# Recognition of a DUF4926 domain-containing protein by a nanobody

The target, a DUF4926 domain-containing protein or one domain of it: MSALNNLINKRVIATIEGDDKTYDIIGTVINVDVNDYYFYEKGESIFITVTINPENELPEEIDVEELQNIPLENIRKA

The starting binder, a nanobody: QVQLQESGGGLVQPGGSLRLSCAASGTSNILLVMGWYRQAPGKERELVASIDVPGRTEYAESVEGRFTISRDNVKNTLYLQMNSLKPEDTAMYYCRDDLHDSWGQGTQVTVSS

Backbone model:
Amino acid sequence: MSALNNLINKRVIATIEGDDKTYDIIGTVINVDVNDYYFYEKGESIFITVTINPENELPEEIDVEELQNIPLENIRKA
Amino acid sequence: QVQLQESGGGLVQPGGSLRLSCAASGTSNILLVMGWYRQAPGKERELVASIDVPGRTEYAESVEGRFTISRDNVKNTLYLQMNSLKPEDTAMYYCRDDLHDSWGQGTQVTVSS
């Protein structure tokens, strides 16, 4: 619980994977969400996502101001 | 608001394959939980497959082993690969963003018997 709050304002590298390209984006964690989704056959799934304010211009294909819904598993300390 | 546009439907013979695409546009670049739903005439809309952001999937029993849901987080696009199609798969197929309760317009899949 408290460890998740420690992510706020940390500089991280987020990996965004597409079919044929992967991008590593450096930015600052500005929000952390705990998500609770129910699968019909697989039951409850709890997963953590972050919102990242990127520190540099994003690739053209990634046309957003903030990276939302990035899984915790896809970030690492910068 | 997120806008969803399906494509890739069509007429196919039994045993054939189709790949559906759902392009998402709007302010969100990665959608948290996405799904494919279908509705045959006179029936209620039913879940076909879903995928969450970590990549975990769920399939209706009737399509498991034949259909594969996937997503491209760079292009913000959802896919449904449909193999070994059966007449029972004939329906209008819809893409849905579960968080925003947003639906696409649908793409028709017709499997001729």
């Amino acid at each position: 619980m408290s460890a998740l709050n420690n992510l706020i304002n940390k500089r991280v590298i987020a990996t965004i994977e597409g079919d044929d390209k992967t991008y590593d984006i450096i930015g600052t964690v500005i929000n952390v969400d705990v998500n609770d989704y129910y699968f019909y056959e697989k039951g409850e799934s709890i997963f953590i996502t972050v919102t990242i304010n990127p520190e540099n211009e994003l690739p053209e294909e990634i046309d957003v101001e903030e990276l939302q819904n990035i899984p915790l598993e896809n970030i690492r300390k910068a | 608001q997120v806008q969803l546009q399906e494509s890739g439907g069509g007429l196919v013979q039994p045993g054939g394959s189709l790949r559906l695409s759902c392009a998402a546009s709007g302010t969100s670049n990665i959608l948290l939980v996405m799904g494919w739903y279908r509705q045959a005439p006179g029936k209620e809309r039913e879940l076909v497959a879903s995928i969450d952001v970590p990549g975990r999937t769920e399939y209706a029993e009737s399509v498991e082993g034949r259909f594969t849901i996937s997503r491209d987080n760079v292009k913000n696009t959802l896919y449904l690969q449909m193999n070994s199609l059966k007449p029972e798969d004939t329906a209008m197929y819809y893409c849905r963003d579960d968080l925003h309760d947003s639906w696409g317009q649908g793409t028709q899949v017709t499997v001729s018997s």

The site combined a strand surface, bearing target Tyr37, Phe47, Asn69 and Pro71, with a loop running from Phe39 to Lys42. The nanobody met these through its CDR1 and CDR2 loops, while its framework reached a patch around target Asp19. Residues are numbered sequentially along each chain, without an antibody numbering scheme.

All structures and effects were computed rather than measured, each effect resting on how a prediction model rated the interface. Every candidate was made from, and compared with, the best design up to that point, called the parent.

1. The replacement L32E, in CDR1, was strongly disfavored by the calculation. Binder Leu32 had rested against target Asn35, Phe47 and Asn69, and with glutamate there the complex could not be modelled reliably. A carboxylate is costly to remove from water, and these neighbors probably offered little compensation. The starting design remained the parent.

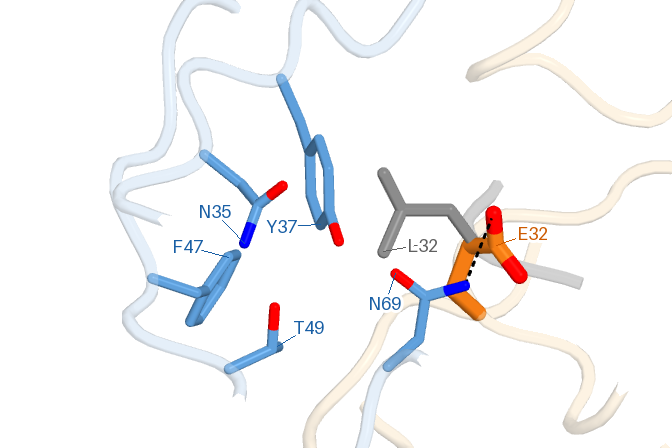
L32E is shown with target Asn35, Phe47 and Asn69, the old side chain in gray, the new one in orange and the target's residues in blue. Only one of the repeated predictions is pictured each time, with dashes for its possible hydrogen bonds; the description keeps to bonds found in a majority of the models.

2. S50N, in CDR2, was predicted to improve binding. Binder Ser50 had scarcely reached target Tyr37 and Phe39, whereas asparagine hydrogen-bonded to the first and lay against the second. The longer amide apparently bridged a gap that the hydroxyl could not. Binder Val53 also gained contact with target Phe47, as did Asp98 and Leu99 with target Tyr37. This candidate became the parent.

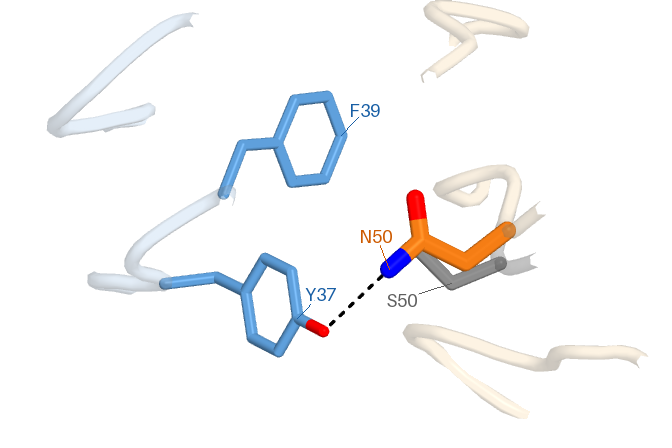
S50N is shown with target Tyr37 and Phe39.

3. The candidate combining V53W and P54L in CDR2 was expected to be a weaker binder. Tryptophan kept valine's contacts with target Phe47 and Pro71 and added Ser45, but leucine gave up proline's contact with Phe47 and only grazed Glu73. Elsewhere, binder Ile30 lost its backbone hydrogen bond to target Asn69, and binder Arg19 its salt bridge to target Asp19. The added bulk may have shifted the nanobody, though the two effects could not be separated. Neither replacement was kept.

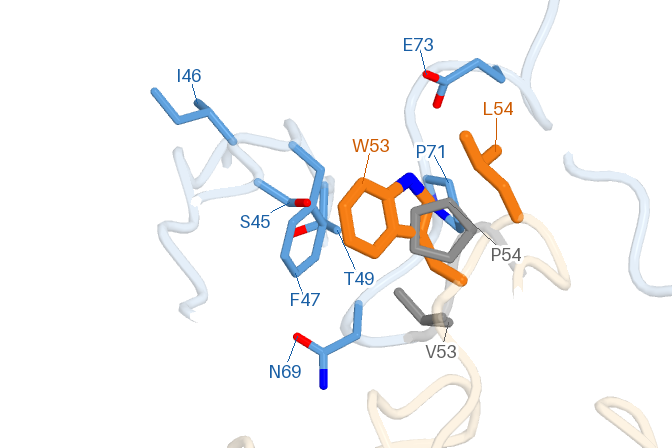
V53W and P54L are shown with target Ser45, Phe47, Pro71 and Glu73.

4. The calculation favored E58D, in CDR2. Binder Glu58 had hydrogen-bonded to the backbone of target Tyr40 and Glu41, but lay close to the like charge of Glu41. Aspartate, shorter by a methylene, preserved that bonding without the close approach and exchanged packing against Tyr40 for Lys42. Relief of repulsion was a plausible cause, and binder Lys75 also gained a salt bridge to target Asp20. Asp58 was carried forward.

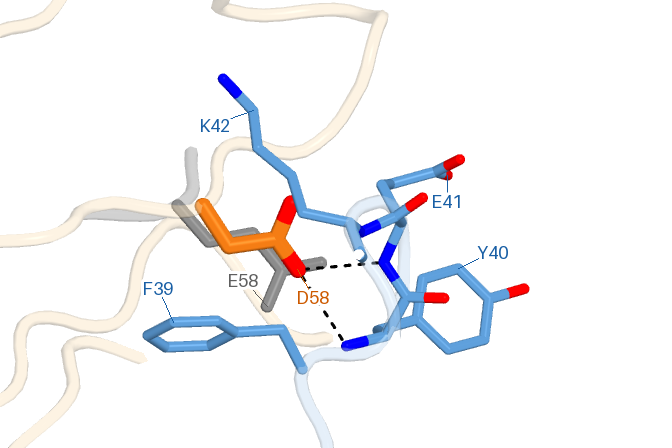
E58D is shown with target Phe39, Tyr40, Glu41 and Lys42.

5. I30P, in CDR1, was predicted to impair binding severely. The backbone of binder Ile30 had formed a hydrogen bond with target Asn69, and the proline variant gave no dependable docking. Proline has no amide hydrogen and restricts the main chain, and either property could have disrupted this bond. Ile30 stayed.

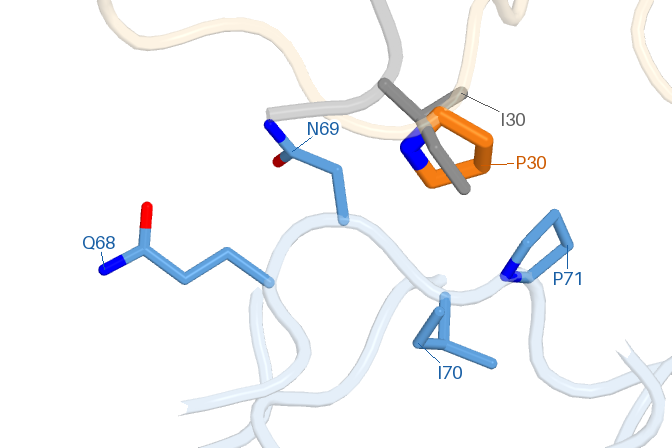
I30P is shown with target Gln68, Asn69, Ile70 and Pro71.

6. Together, P54L and D58E were strongly disfavored by the calculation. In the parent, binder Pro54 lay against target Phe47 and Glu73, while Asp58 engaged the backbone of target Tyr40 and Glu41. The candidate could not be placed with confidence. It reversed the favored change of candidate 4 and removed the proline ring as well, so the loss could not be assigned to either alone. The parent was retained.

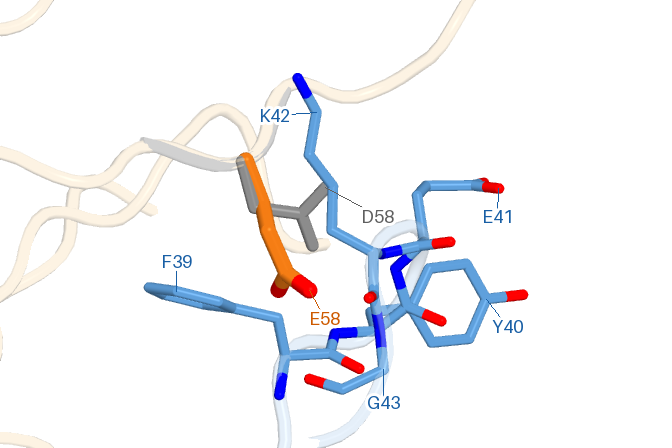
D58E is shown with target Phe39 to Gly43, the variant superimposed on the parent's pose.

7. With S28N in CDR1, the nanobody was expected to be a stronger binder. Binder Ser28 had only brushed target Asp63 and Val64. Asparagine formed a hydrogen bond to the backbone of Asp63 and settled against Val64, and binder Val33 gained contact with target Phe47. As at position 50, a slightly longer polar side chain seemed to turn a near miss into a useful contact. Asn28 entered the parent.

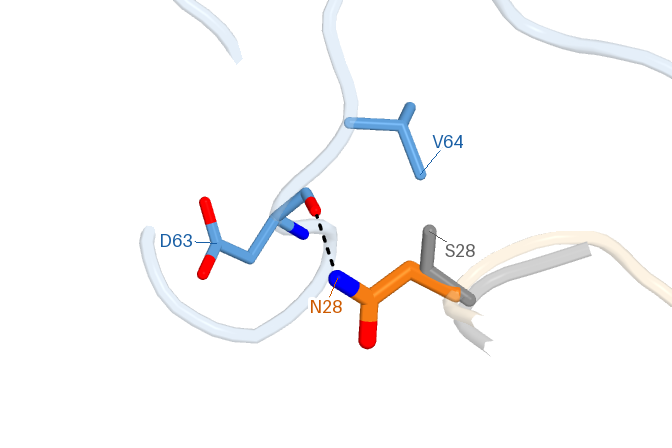
S28N is shown with target Asp63 and Val64.

8. For P54V, the calculation predicted greatly impaired binding. Binder Pro54 had sat against target Phe47, and no trustworthy arrangement emerged with valine. Since valine is also small and nonpolar, the result suggested that the shape of the proline ring, or its restraint of the CDR2 backbone, mattered beyond hydrophobicity. The replacement was discarded.

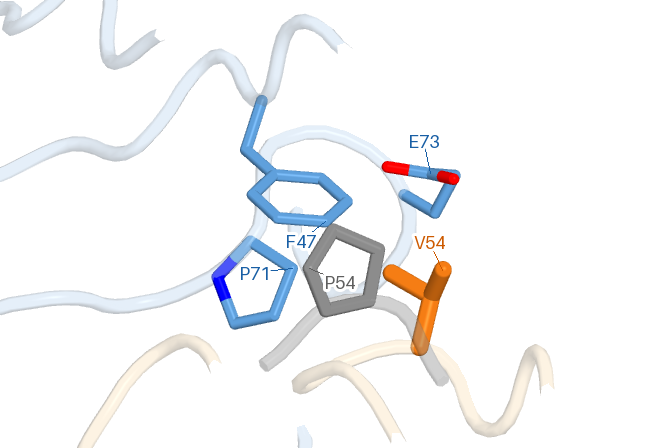
P54V is shown with target Phe47, Pro71 and Glu73.

9. D58Y gave a candidate expected to be a much weaker binder. In the parent, binder Asp58 hydrogen-bonded to the backbone of target Tyr40, Glu41 and Lys42, whereas the tyrosine variant had no reliable bound structure. A compact carboxylate can accept hydrogen bonds from successive backbone amides, a role that a bulky phenol probably could not fill. Asp58 remained.

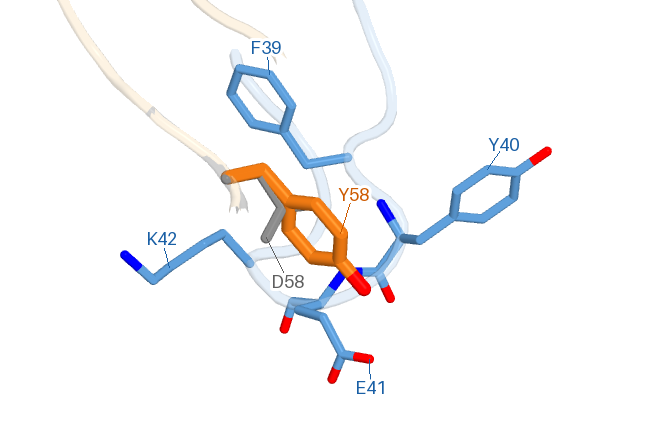
D58Y is shown with target Phe39 to Lys42, the variant superimposed on the parent's pose.

10. V53A in CDR2, paired with L99Y in CDR3, was favored by the calculation. The local contacts did not explain this. Alanine loosened valine's contact with target Phe47 and Pro71, and tyrosine left leucine's place against target Tyr37 to graze Asn35 and Asp36. In CDR1, however, binder Asn28 gained contact with target Ile62, and Asn29 with Val64 and the backbone of Gln68. The nanobody may have settled differently, but neither replacement could be credited separately. Both passed into the new parent.

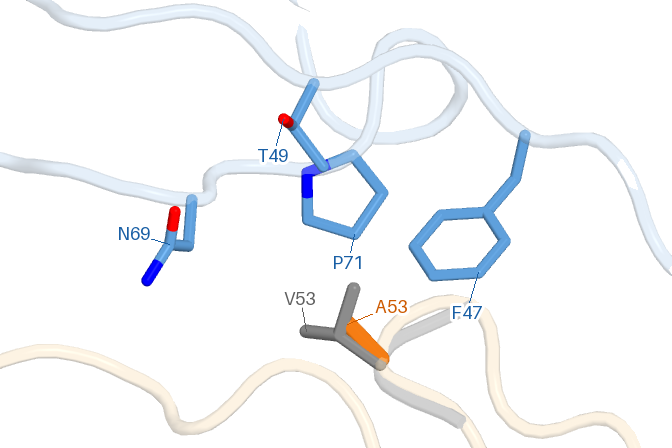
V53A is shown with target Phe47, Asn69 and Pro71.

11. I51Q, in CDR2, was predicted to leave binding essentially unchanged. Isoleucine and glutamine alike made only marginal contact with target Phe39, which may explain the tolerance. A new hydrogen bond from binder Arg56 to the backbone of target Glu44 brought no evident benefit, and the parent kept Ile51.

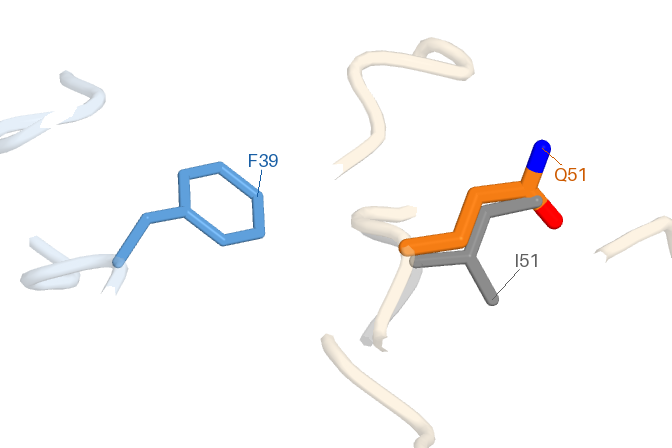
I51Q is shown with target Phe39.

12. The calculation disfavored D58G. Glycine lost aspartate's hydrogen bonds to the backbone of target Tyr40 and Glu41 and barely reached the loop. The salt bridge from binder Arg19 to target Asp19 and the hydrogen bond from binder Asp52 to target Ser45 also disappeared. Removing the acid thus appeared to cost more than it saved beside Glu41, and the candidate was set aside.

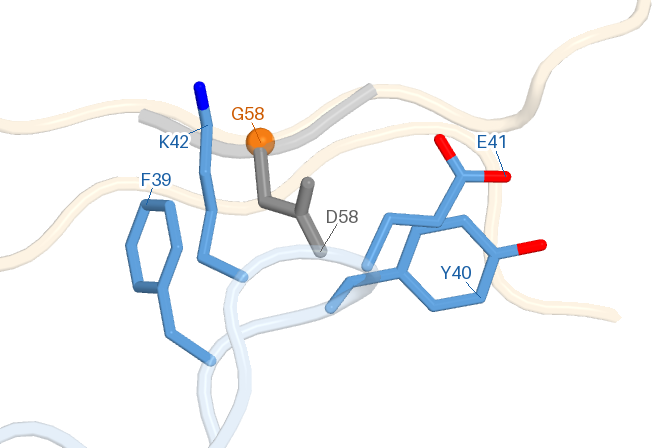
D58G is shown with target Phe39, Tyr40, Glu41 and Lys42.

13. N50D and D58K in combination were predicted to impair binding greatly. Both new side chains still touched target Phe39, but Asp50 lacked asparagine's hydrogen bond to Tyr37, and Lys58 lacked aspartate's bonds to the loop backbone. Binder Thr57 also lost its backbone hydrogen bond to target Lys42. Lysine might seem a natural partner for target Glu41, yet no salt bridge formed, and its ammonium group cannot accept hydrogen bonds. The share of each replacement was unresolved, and neither was adopted.

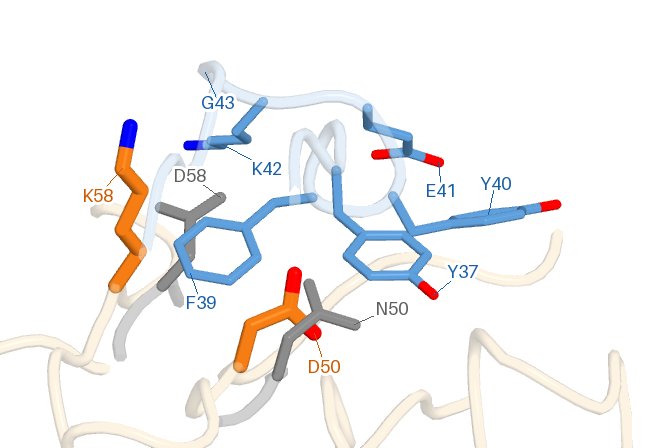
N50D and D58K are shown with target Tyr37 and Phe39 to Gly43.

14. The P54Y candidate was expected to be a far weaker binder. Tyrosine nevertheless retained proline's contacts with target Phe47, Pro71 and Glu73 and added hydrogen bonds to the backbone of Ile48 and Leu72. The only loss elsewhere was the bond from binder Asp52 to target Ser45, so the contacts did not account for the size of the effect. As with valine, a loop deprived of proline's shape was a possible cause. Pro54 was retained.

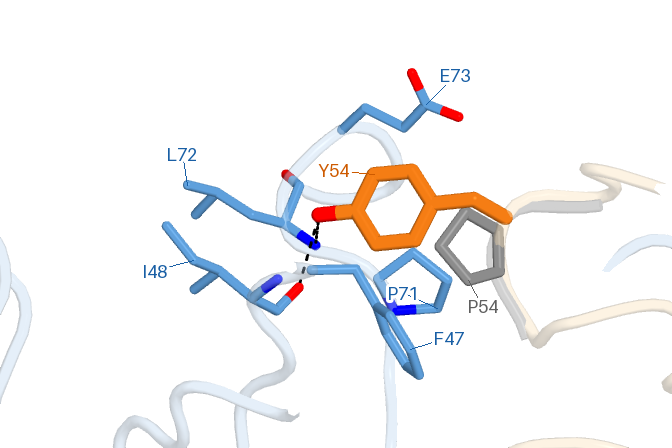
P54Y is shown with target Phe47, Ile48, Pro71, Leu72 and Glu73.

15. The pair L32I and I51T was heavily disfavored by the calculation. At position 32, isoleucine kept leucine's contacts with target Phe47 and Asn69 but lost Asn35. Thr51, like Ile51, hardly met target Phe39. Branching nearer the backbone may have spoiled the fit at 32, but threonine was never tried alone and could have altered CDR2 from within. The parent stood.

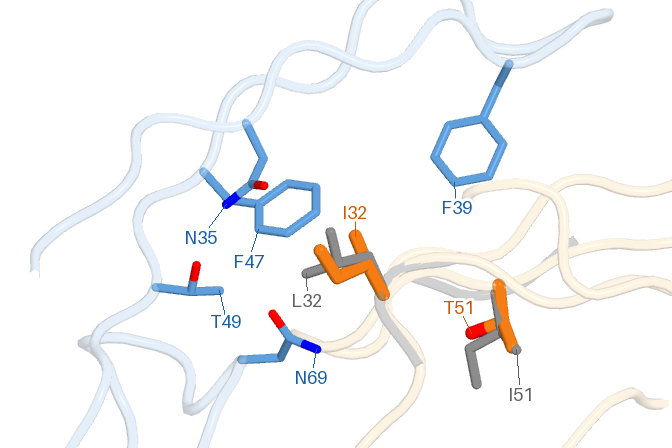
L32I and I51T are shown with target Asn35, Phe39, Phe47 and Asn69.

16. N28H was about neutral in the calculation. Binder Asn28 had touched target Ile62 and hydrogen-bonded to the backbone of Asp63. Histidine kept the Ile62 contact, added Glu61, and bonded to the backbone of Glu61 instead. One backbone partner apparently served as well as the other, and Asn28 stayed in the parent.

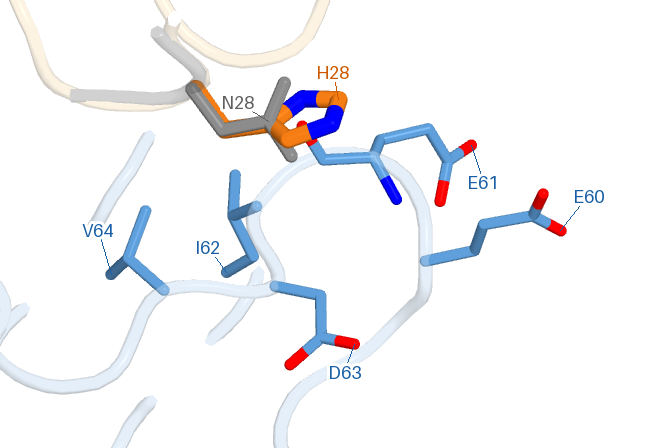
N28H is shown with target Glu61, Ile62 and Asp63.

17. D52S, in CDR2, was predicted to impair binding. Binder Asp52 had lain against target Phe39 and Phe47 while hydrogen-bonding to Ser45, and serine preserved only the Phe47 contact. Although it too can form hydrogen bonds, it was probably too short to span these partners. The replacement was not kept.

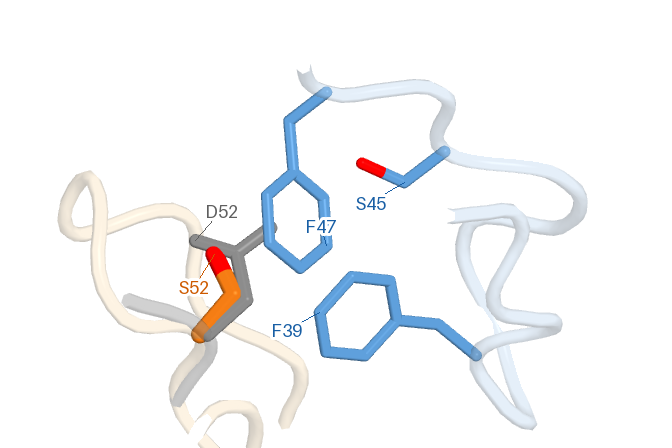
D52S is shown with target Phe39, Ser45 and Phe47.

The best design overall was candidate 10, which carried S28N, S50N, V53A, E58D and L99Y. Its interface was modelled with confidence, and it was expected to be a much stronger binder than the starting nanobody.

Its sequence: QVQLQESGGGLVQPGGSLRLSCAASGTNNILLVMGWYRQAPGKERELVANIDAPGRTDYAESVEGRFTISRDNVKNTLYLQMNSLKPEDTAMYYCRDDYHDSWGQGTQVTVSS

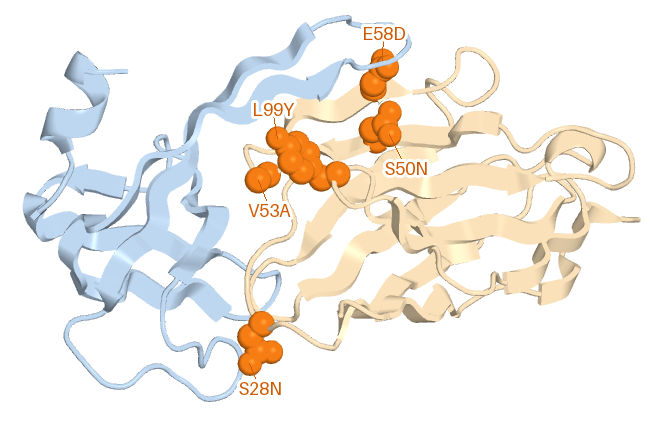
The final complex is shown with the target in pale blue, the binder in pale orange and the side chains that differ from the start as orange spheres.

For this target, the predictions favored close-fitting side chains of modest size, with CDR2 carrying much of the interface. They favored a short acid at binder position 58 for the backbone of target Tyr40 and Glu41, asparagine at 50 for Tyr37, and aspartate at 52 for Ser45 and the neighboring phenylalanines. Against target Phe47, they favored proline at 54 and leucine at 32. In CDR1, position 28 suited a polar side chain able to reach the target backbone, either asparagine or histidine, and position 30 a main chain free to bond with Asn69. Ala53 and Tyr99 were supported only as a pair. The framework supplied salt bridges from binder Arg19 and Lys75 to target Asp19 and Asp20, though neither position was varied.

The predictions argued against glutamate at 32, proline at 30, serine at 52, and a bulky or absent side chain at 58. Every candidate that replaced Pro54 was also disfavored, even when the new side chain made additional contacts.